The target is a subtilisin inhibitor domain-containing protein from Pseudonocardiaceae: MSMIAAGSLAACTLTALCAGGLALPAESSLSLSLRGTDGVTRSVHLTCEPDAGTHPRAQQACAALDAADGDFDRLPALQRQCTMIYSPVRAEARGHWQGEPVRFTTEYSNPCFAGARSGGVFGF

The starting design is a 74-residue minibinder: MRELTKEEADEVIYNSADANFFYQSADGRYEIDILELDGKKYLILLESDKPIDKDLGMYHKSNLKSLRVFEIPQ

The predicted pose of the binder on its target:
């Protein structure tokens, strides 16, 4: 029922949003995951504007995405040190960034690099 | 200092953390780190049967002889 919005704008989306207390629209909504070679998968949900979800550092992650204009290949790296143990993880992001579909996957040398090199987006 | 379980240690080692101290022996077989994660500090003691793989720039997990992590009291 996109009637939340739609032709009942006499009930208007603004009114419905106020009554429901919903933070629609979160400008962005993403499912993020890290899968290691041992089969362990970690997953979080991230929203931006408002910054929320199960991501432990949602504000940091959203700021990194803003700096990159939603381009996961341009996420600014954090200045952090990592223990240099090779433990590769596959990172995936699915969902929408400011209305645009996102389908991203990459590999990092270990979970610490996943967080550091993604500006915190994959730091969970 | 309390020694972390393996599951807890992995959370500390592999989450992006601020390093307060880093030492690696000249032969590359021993490493001591102090990391800060979420306002808590941790000591990491790493011993490896072989130094860091030169082409990879990292330790292979199969070479780790010991990896111990401790929570440092505040």
């Amino acid at each position: 029922m996109s009637m939340i919005a739609a032709g009942s704008l006499a009930a208007c989306t603004l009114t419905a949003l106020c009554a429901g207390g919903l933070a629609l629209p979160a400008e962005s909504s993403l499912s993020l995951s890290l899968r290691g070679t041992d089969g362990v998968t970690r997953s979080v949900h991230l929203t931006c504007e408002p910054d929320a979800g199960t991501h432990p550092r949602a504000q940091q992650a959203c700021a990194a995405l803003d700096a990159a204009d939603g381009d996961f290949d341009r996420l600014p790296a954090l200045q952090r040190q990592c223990t240099m143990i090779y433990s590769p993880v596959r990172a995936e992001a699915r969902g929408h960034w400011q209305g645009e579909p996102v389908r991203f996957t990459t590999e990092y040398s270990n979970p610490c690099f996943a967080g550091a090199r993604s500006g915190g987006v994959f730091g969970f | 200092m309390r020694e972390l379980t393996k599951e807890e240690a992995d959370e500390v080692i592999y989450n992006s953390a601020d390093a307060n101290f880093f030492y690696q022996s000249a032969d590359g077989r021993y490493e001591i780190d102090i990391l800060e994660l979420d306002g808590k500090k941790y000591l990491i003691l790493l011993e490896s049967d072989k130094p860091i793989d030169k082409d990879l720039g990292m330790y292979h997990k199969s070479n780790l002889k010991s990896l111990r992590v401790f929570e440092i009291p505040q």

The site spans the target's loop from Gln79 to Ser87, the stretch from Ser109 to Ala116, and nearby Arg42, Arg57 and Phe124. All structures and binding effects here are computed, and none is measured. Every mutation is in the binder, and each mutant is built from and compared with the parent, the best design so far.

What do Ile13Gln, Ser16Met and Leu67Tyr do together?

Prediction: They diminish binding sharply. In the parent, Ile13 rests on target Thr83, Ser16 hydrogen-bonds to target Arg80, and Leu67 meets target Ile85. The mutant has no reliable pose, so the cause is unclear.

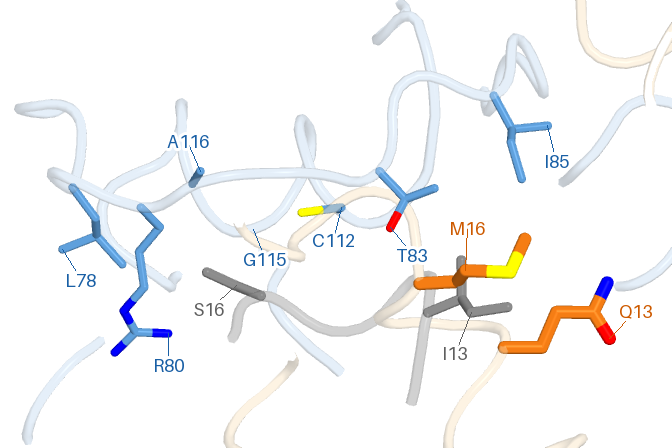
Ser16Met and Ile13Gln overlaid on the parent's pose near target Arg80 and Thr83, with old side chains gray, new ones orange and target residues blue. Dashes in these pictures mark polar contacts in a single prediction; only those that persist from model to model count as bonds in the text.

How about Ile13Phe, Ser16Gln and Leu64Asn?

Prediction: Binding is much weaker, again without a dependable pose. Larger residues at 13 and 16 may crowd the interface, or polar Asn64 may suit target Ile85 less than leucine does.

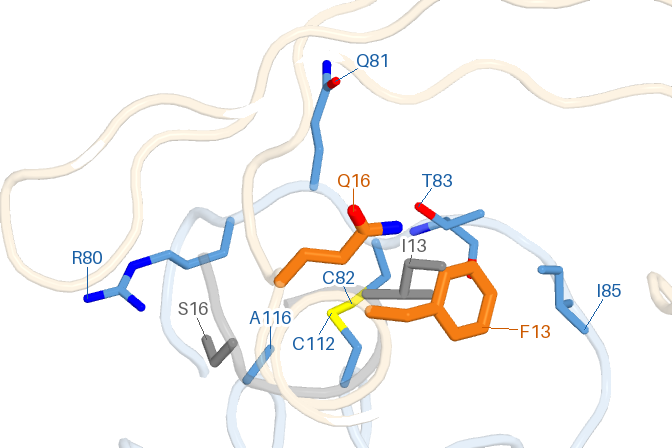
Ser16Gln and Ile13Phe on the parent's pose, near target Arg80 and Thr83.

What follows from Tyr14Arg, Asn15Ser and Ala17Gly?

Prediction: Binding is stronger, and this mutant becomes the parent. Tyr14, in the first helix, lay against target Asn110 and Pro111. Arg14 keeps Pro111, leans on target Arg42 despite their like charges, and forms a backbone hydrogen bond with target Cys112. Ser15 and Gly17 only graze the target. The credit cannot be divided among the three.

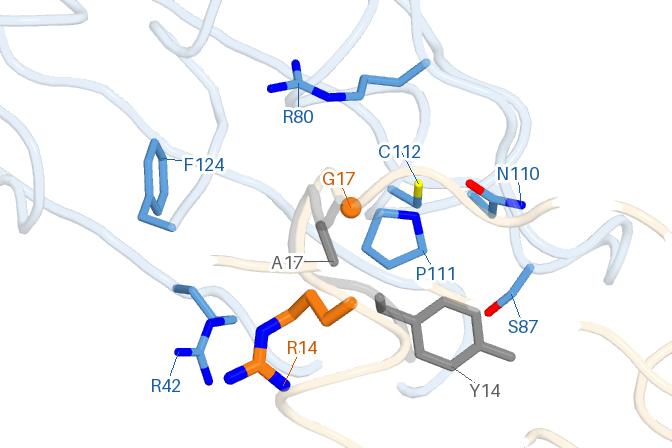
Tyr14Arg and Ala17Gly, with target Arg42, Arg80, Pro111 and Cys112.

Does Asp55Lys matter?

Prediction: It boosts binding and is carried forward. Neither residue at this loop position keeps steady contact with the target, but binder Arg14 gains a hydrogen bond to the backbone of target Phe124. The contacts do not show how the charge reversal brings this about.

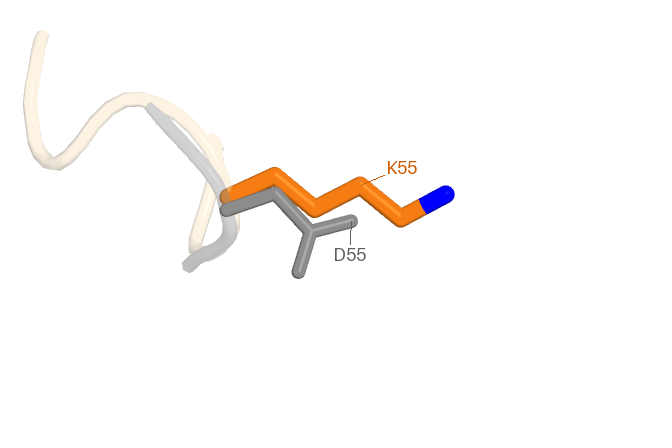
Asp55Lys, with no target residue close enough to draw.

What happens with Glu11Asp?

Prediction: Binding is essentially unchanged, and the parent stays. Both acidic side chains merely brush target Arg42, so shortening this helix residue probably costs little.

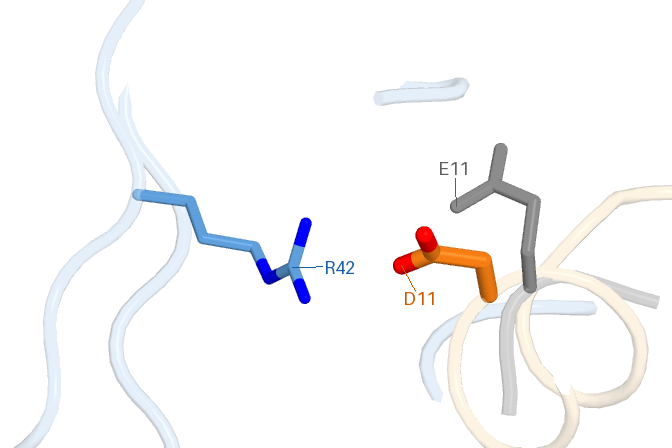
Glu11Asp beside target Arg42.

What is the effect of Arg14Met?

Prediction: Binding falls steeply. Methionine keeps target Pro111 and Cys112 and adds Ile85 and Asn110, but gives up Arg42 and the hydrogen bond to Phe124. Binder Ser16 also loses its bonds to the target backbone at Cys112 and Ala116. Arginine's long, hydrogen-bonding side chain seems worth more than relief from charge repulsion.

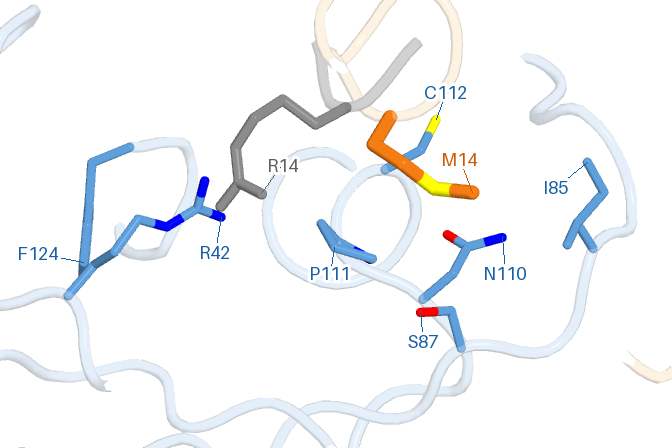
Arg14Met among target Arg42, Pro111 and Phe124.

How do Asp38Ser and Leu64Phe fare?

Prediction: Binding is far weaker, and the placement is uncertain. Serine cannot replace Asp38's salt bridge with target Arg57, and phenylalanine may be too bulky against target Ile85. Either could be responsible.

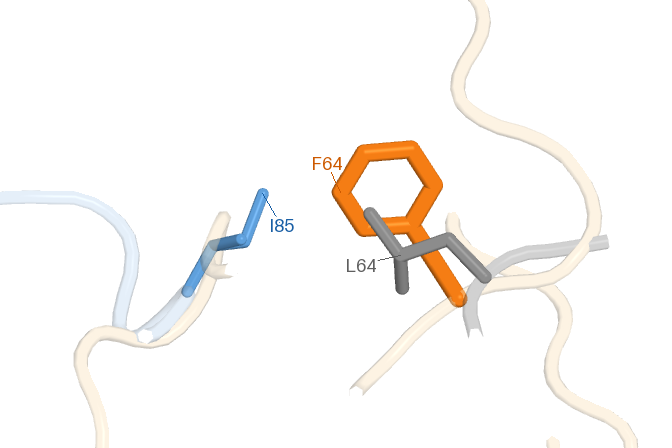
Leu64Phe on the parent's pose, beside target Ile85.

What does Ile13Gln do alone?

Prediction: It diminishes binding. Both residues touch target Thr83 and Cys112 only lightly, but with glutamine, neighbouring Arg14 loses its hydrogen bonds to target Cys112 and Phe124. Isoleucine may help position the helix.

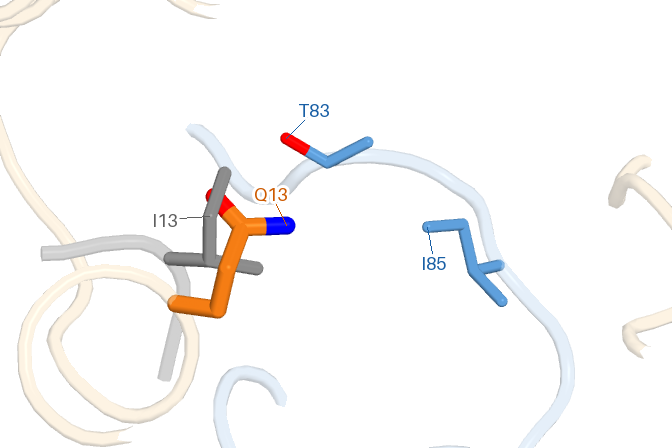
Ile13Gln near target Thr83 and Ile85.

What comes of Asn20Glu with Tyr59Arg?

Prediction: Binding is much stronger, making this the new parent. Position 20 has no lasting target contact before or after, and Arg59 keeps tyrosine's backbone hydrogen bonds with target Met84 and Tyr86. The gains are nearby: binder Ala19 and Phe21 settle against target Gln81, and binder His60 against Tyr86. The pair may seat both segments better, though neither mutation is tested alone.

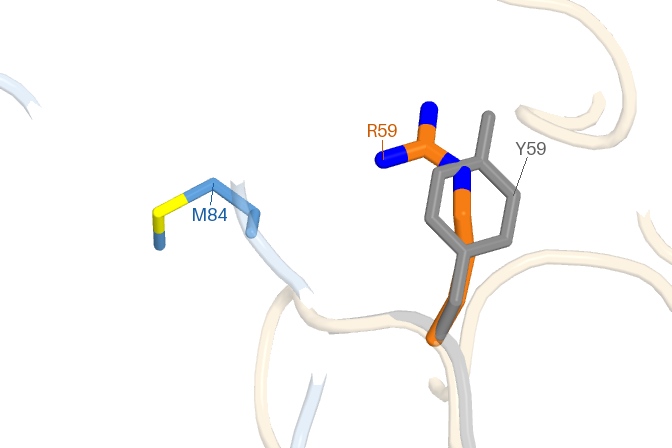
Tyr59Arg beside target Met84.

Next, what about Asp18Ala, Arg59Lys and Lys61Leu?

Prediction: They greatly diminish binding, leaving no trustworthy pose. Alanine lacks the carboxylate with which Asp18 can hydrogen-bond to target Gln81. The other mutations alter the loop that pairs with target Met84 and Tyr86, so several causes are possible.

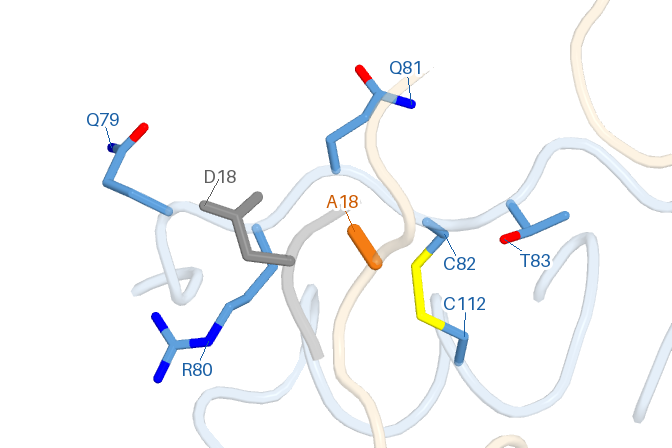
Asp18Ala on the parent's pose, near target Arg80 and Gln81.

How does binding respond to Arg14Lys, Ala19Gly and Arg59Tyr?

Prediction: It drops heavily. Lys14 remains near the positive charge of target Arg42 but lacks the bond to Phe124. Gly19 loses alanine's packing and backbone bond with target Gln81, while Tyr59 preserves the backbone pairing. Binder Glu11 also loses the salt bridge it makes with Arg42 in this parent.

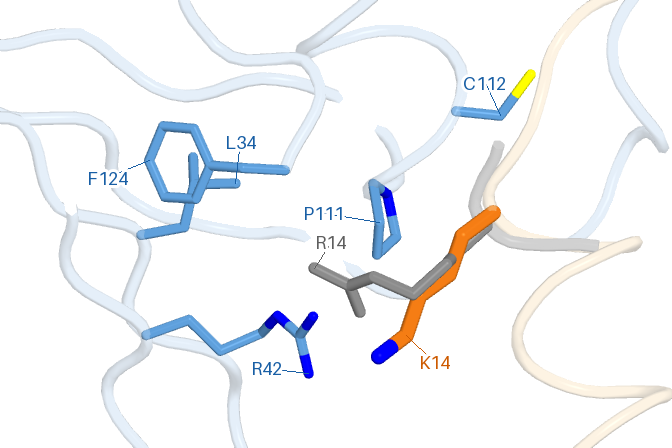
Arg14Lys with target Arg42, Pro111 and Phe124.

And Glu11Leu with Leu64Met?

Prediction: Binding is much weaker. Met64 still meets target Ile85, but uncharged Leu11 cannot form a salt bridge with target Arg42, and binder Arg14 loses target Phe124. Glu11 may help offset the repulsion between the two arginines.

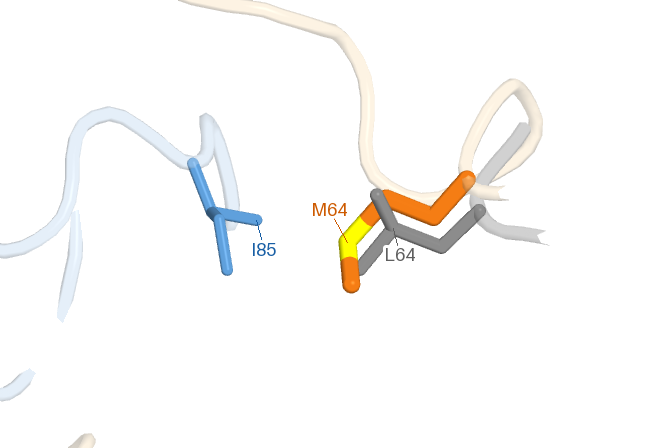
Leu64Met against target Ile85.

What do Arg14Leu and Lys61Val bring?

Prediction: A large loss of binding, with no convincing pose. Leucine's side chain cannot hydrogen-bond to target Phe124, and short valine may not reproduce Lys61's packing against target Ile85 and Ser87.

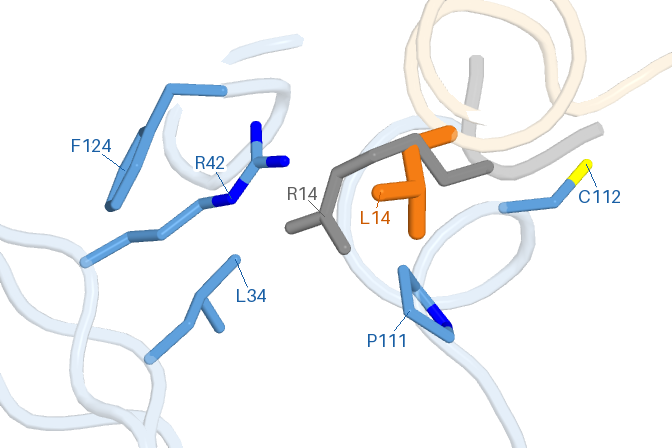
Arg14Leu on the parent's pose, near target Arg42 and Phe124.

How does Arg14Gln with Leu67Val compare?

Prediction: Binding is far weaker. Gln14 trades charge repulsion for a hydrogen bond with target Arg42, yet loses the bond to Phe124. The shorter Val67, on a strand, no longer holds target Ile85. Both losses may contribute.

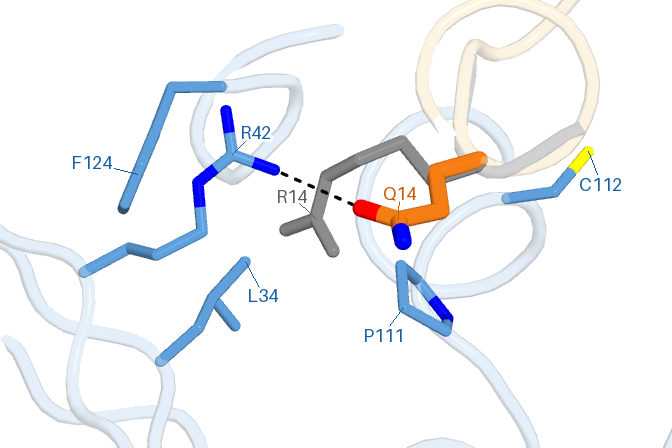
Arg14Gln with target Arg42, Pro111 and Phe124.

What if Glu11Arg, Lys61Leu and Leu67Met are combined?

Prediction: Binding declines severely, and no pose is credible. Arg11 puts a positive charge where glutamate paired with target Arg42, a plausible penalty, though the other mutations both alter residues that meet target Ile85.

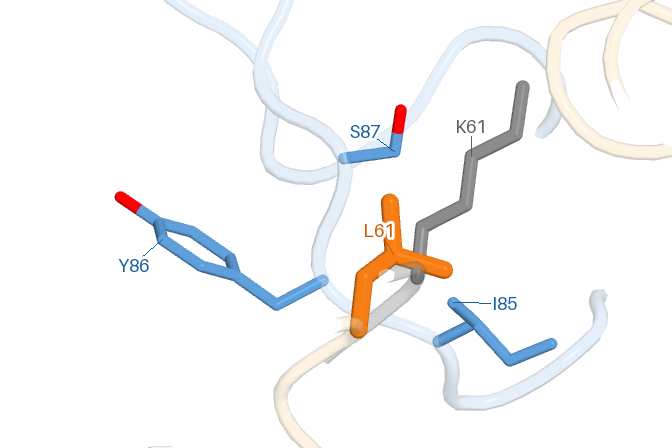
Lys61Leu with target Ile85, Tyr86 and Ser87.

Where do Arg59Asn and Lys61Arg lead?

Prediction: To weaker binding. Asn59 retains the backbone pairing. Arg61 keeps target Ile85 but loses Ser87 and the backbone bond with Tyr86, while binder Ser16 lets go of target Cys112, Gly115 and Ala116. A new salt bridge from binder Asp18 to target Arg80 apparently does not compensate.

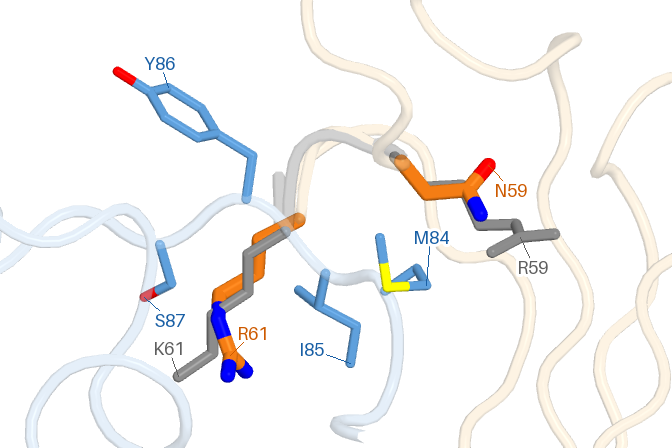
Lys61Arg and Arg59Asn along target Met84 to Ser87.

What changes with Glu11Trp and Ser16Phe?

Prediction: Binding is greatly diminished, and the binder shifts. Trp11 forfeits the salt bridge with target Arg42. Ser16 nestled against target Gly115 and Ala116, hydrogen-bonding to Arg80, Cys112 and Ala116; Phe16 lies against Arg42 instead. The ring probably cannot fit serine's niche.

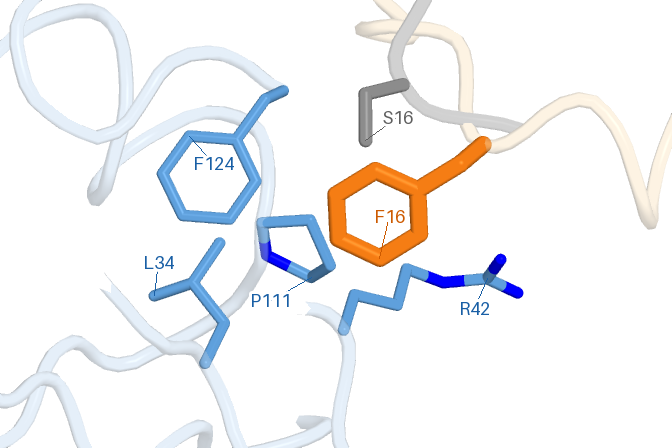
Ser16Phe with the parent laid onto the new pose, near target Arg42 and Phe124.

What about Arg14Lys with Met58Pro?

Prediction: Binding is much weaker, in a displaced pose. Pro58 touches the same target residues as methionine, including Met84, Tyr86 and Phe113, but Lys14 has no steady contact. Binder Glu11 loses target Arg42, and binder Ser16 loses its bonds to Arg80 and Cys112. Lysine's poor fit or proline's rigid backbone could drive the shift.

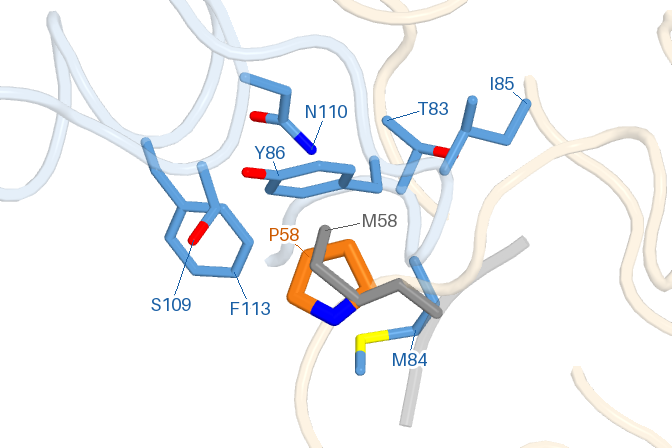
Met58Pro among target Met84, Tyr86 and Phe113.

The best design carries Tyr14Arg, Asn15Ser, Ala17Gly, Asn20Glu, Asp55Lys and Tyr59Arg. It has a confidently modelled interface and far stronger predicted binding than the start: MRELTKEEADEVIRSSGDAEFFYQSADGRYEIDILELDGKKYLILLESDKPIDKKLGMRHKSNLKSLRVFEIPQ

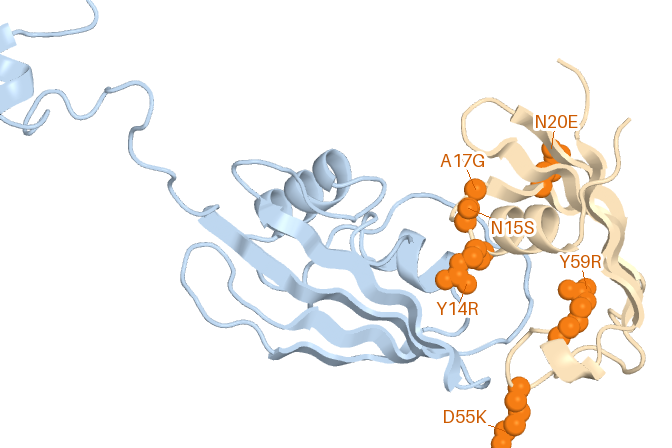
The final complex, target pale blue and binder pale orange, with side chains changed from the start as orange spheres.

What does this target want from a binder?

The predictions favor arginine at binder position 14, reaching the backbone of target Phe124, with an acidic residue at 11 near target Arg42. They favor isoleucine over glutamine at 13, and a small serine at 16 against the target's helix. Binder Asp18, Ala19 and Phe21 engage target Gln81, while Asp38 pairs with target Arg57.

Along the target's loop, binder Arg59 and Lys61 supply backbone hydrogen bonds, and Leu46, Met58, Leu64 and Leu67 give hydrophobic cover to target Ile85. Lys55, and Glu20 together with Arg59, are favored too, although positions 20 and 55 make no steady target contact.

The predictions argue against replacing Arg14, adding bulk at 16, removing the acid at 11, or altering Lys61 and the leucines around target Ile85. Apart from Arg14Met, those warnings rest on combined mutations, so the share of each remains uncertain.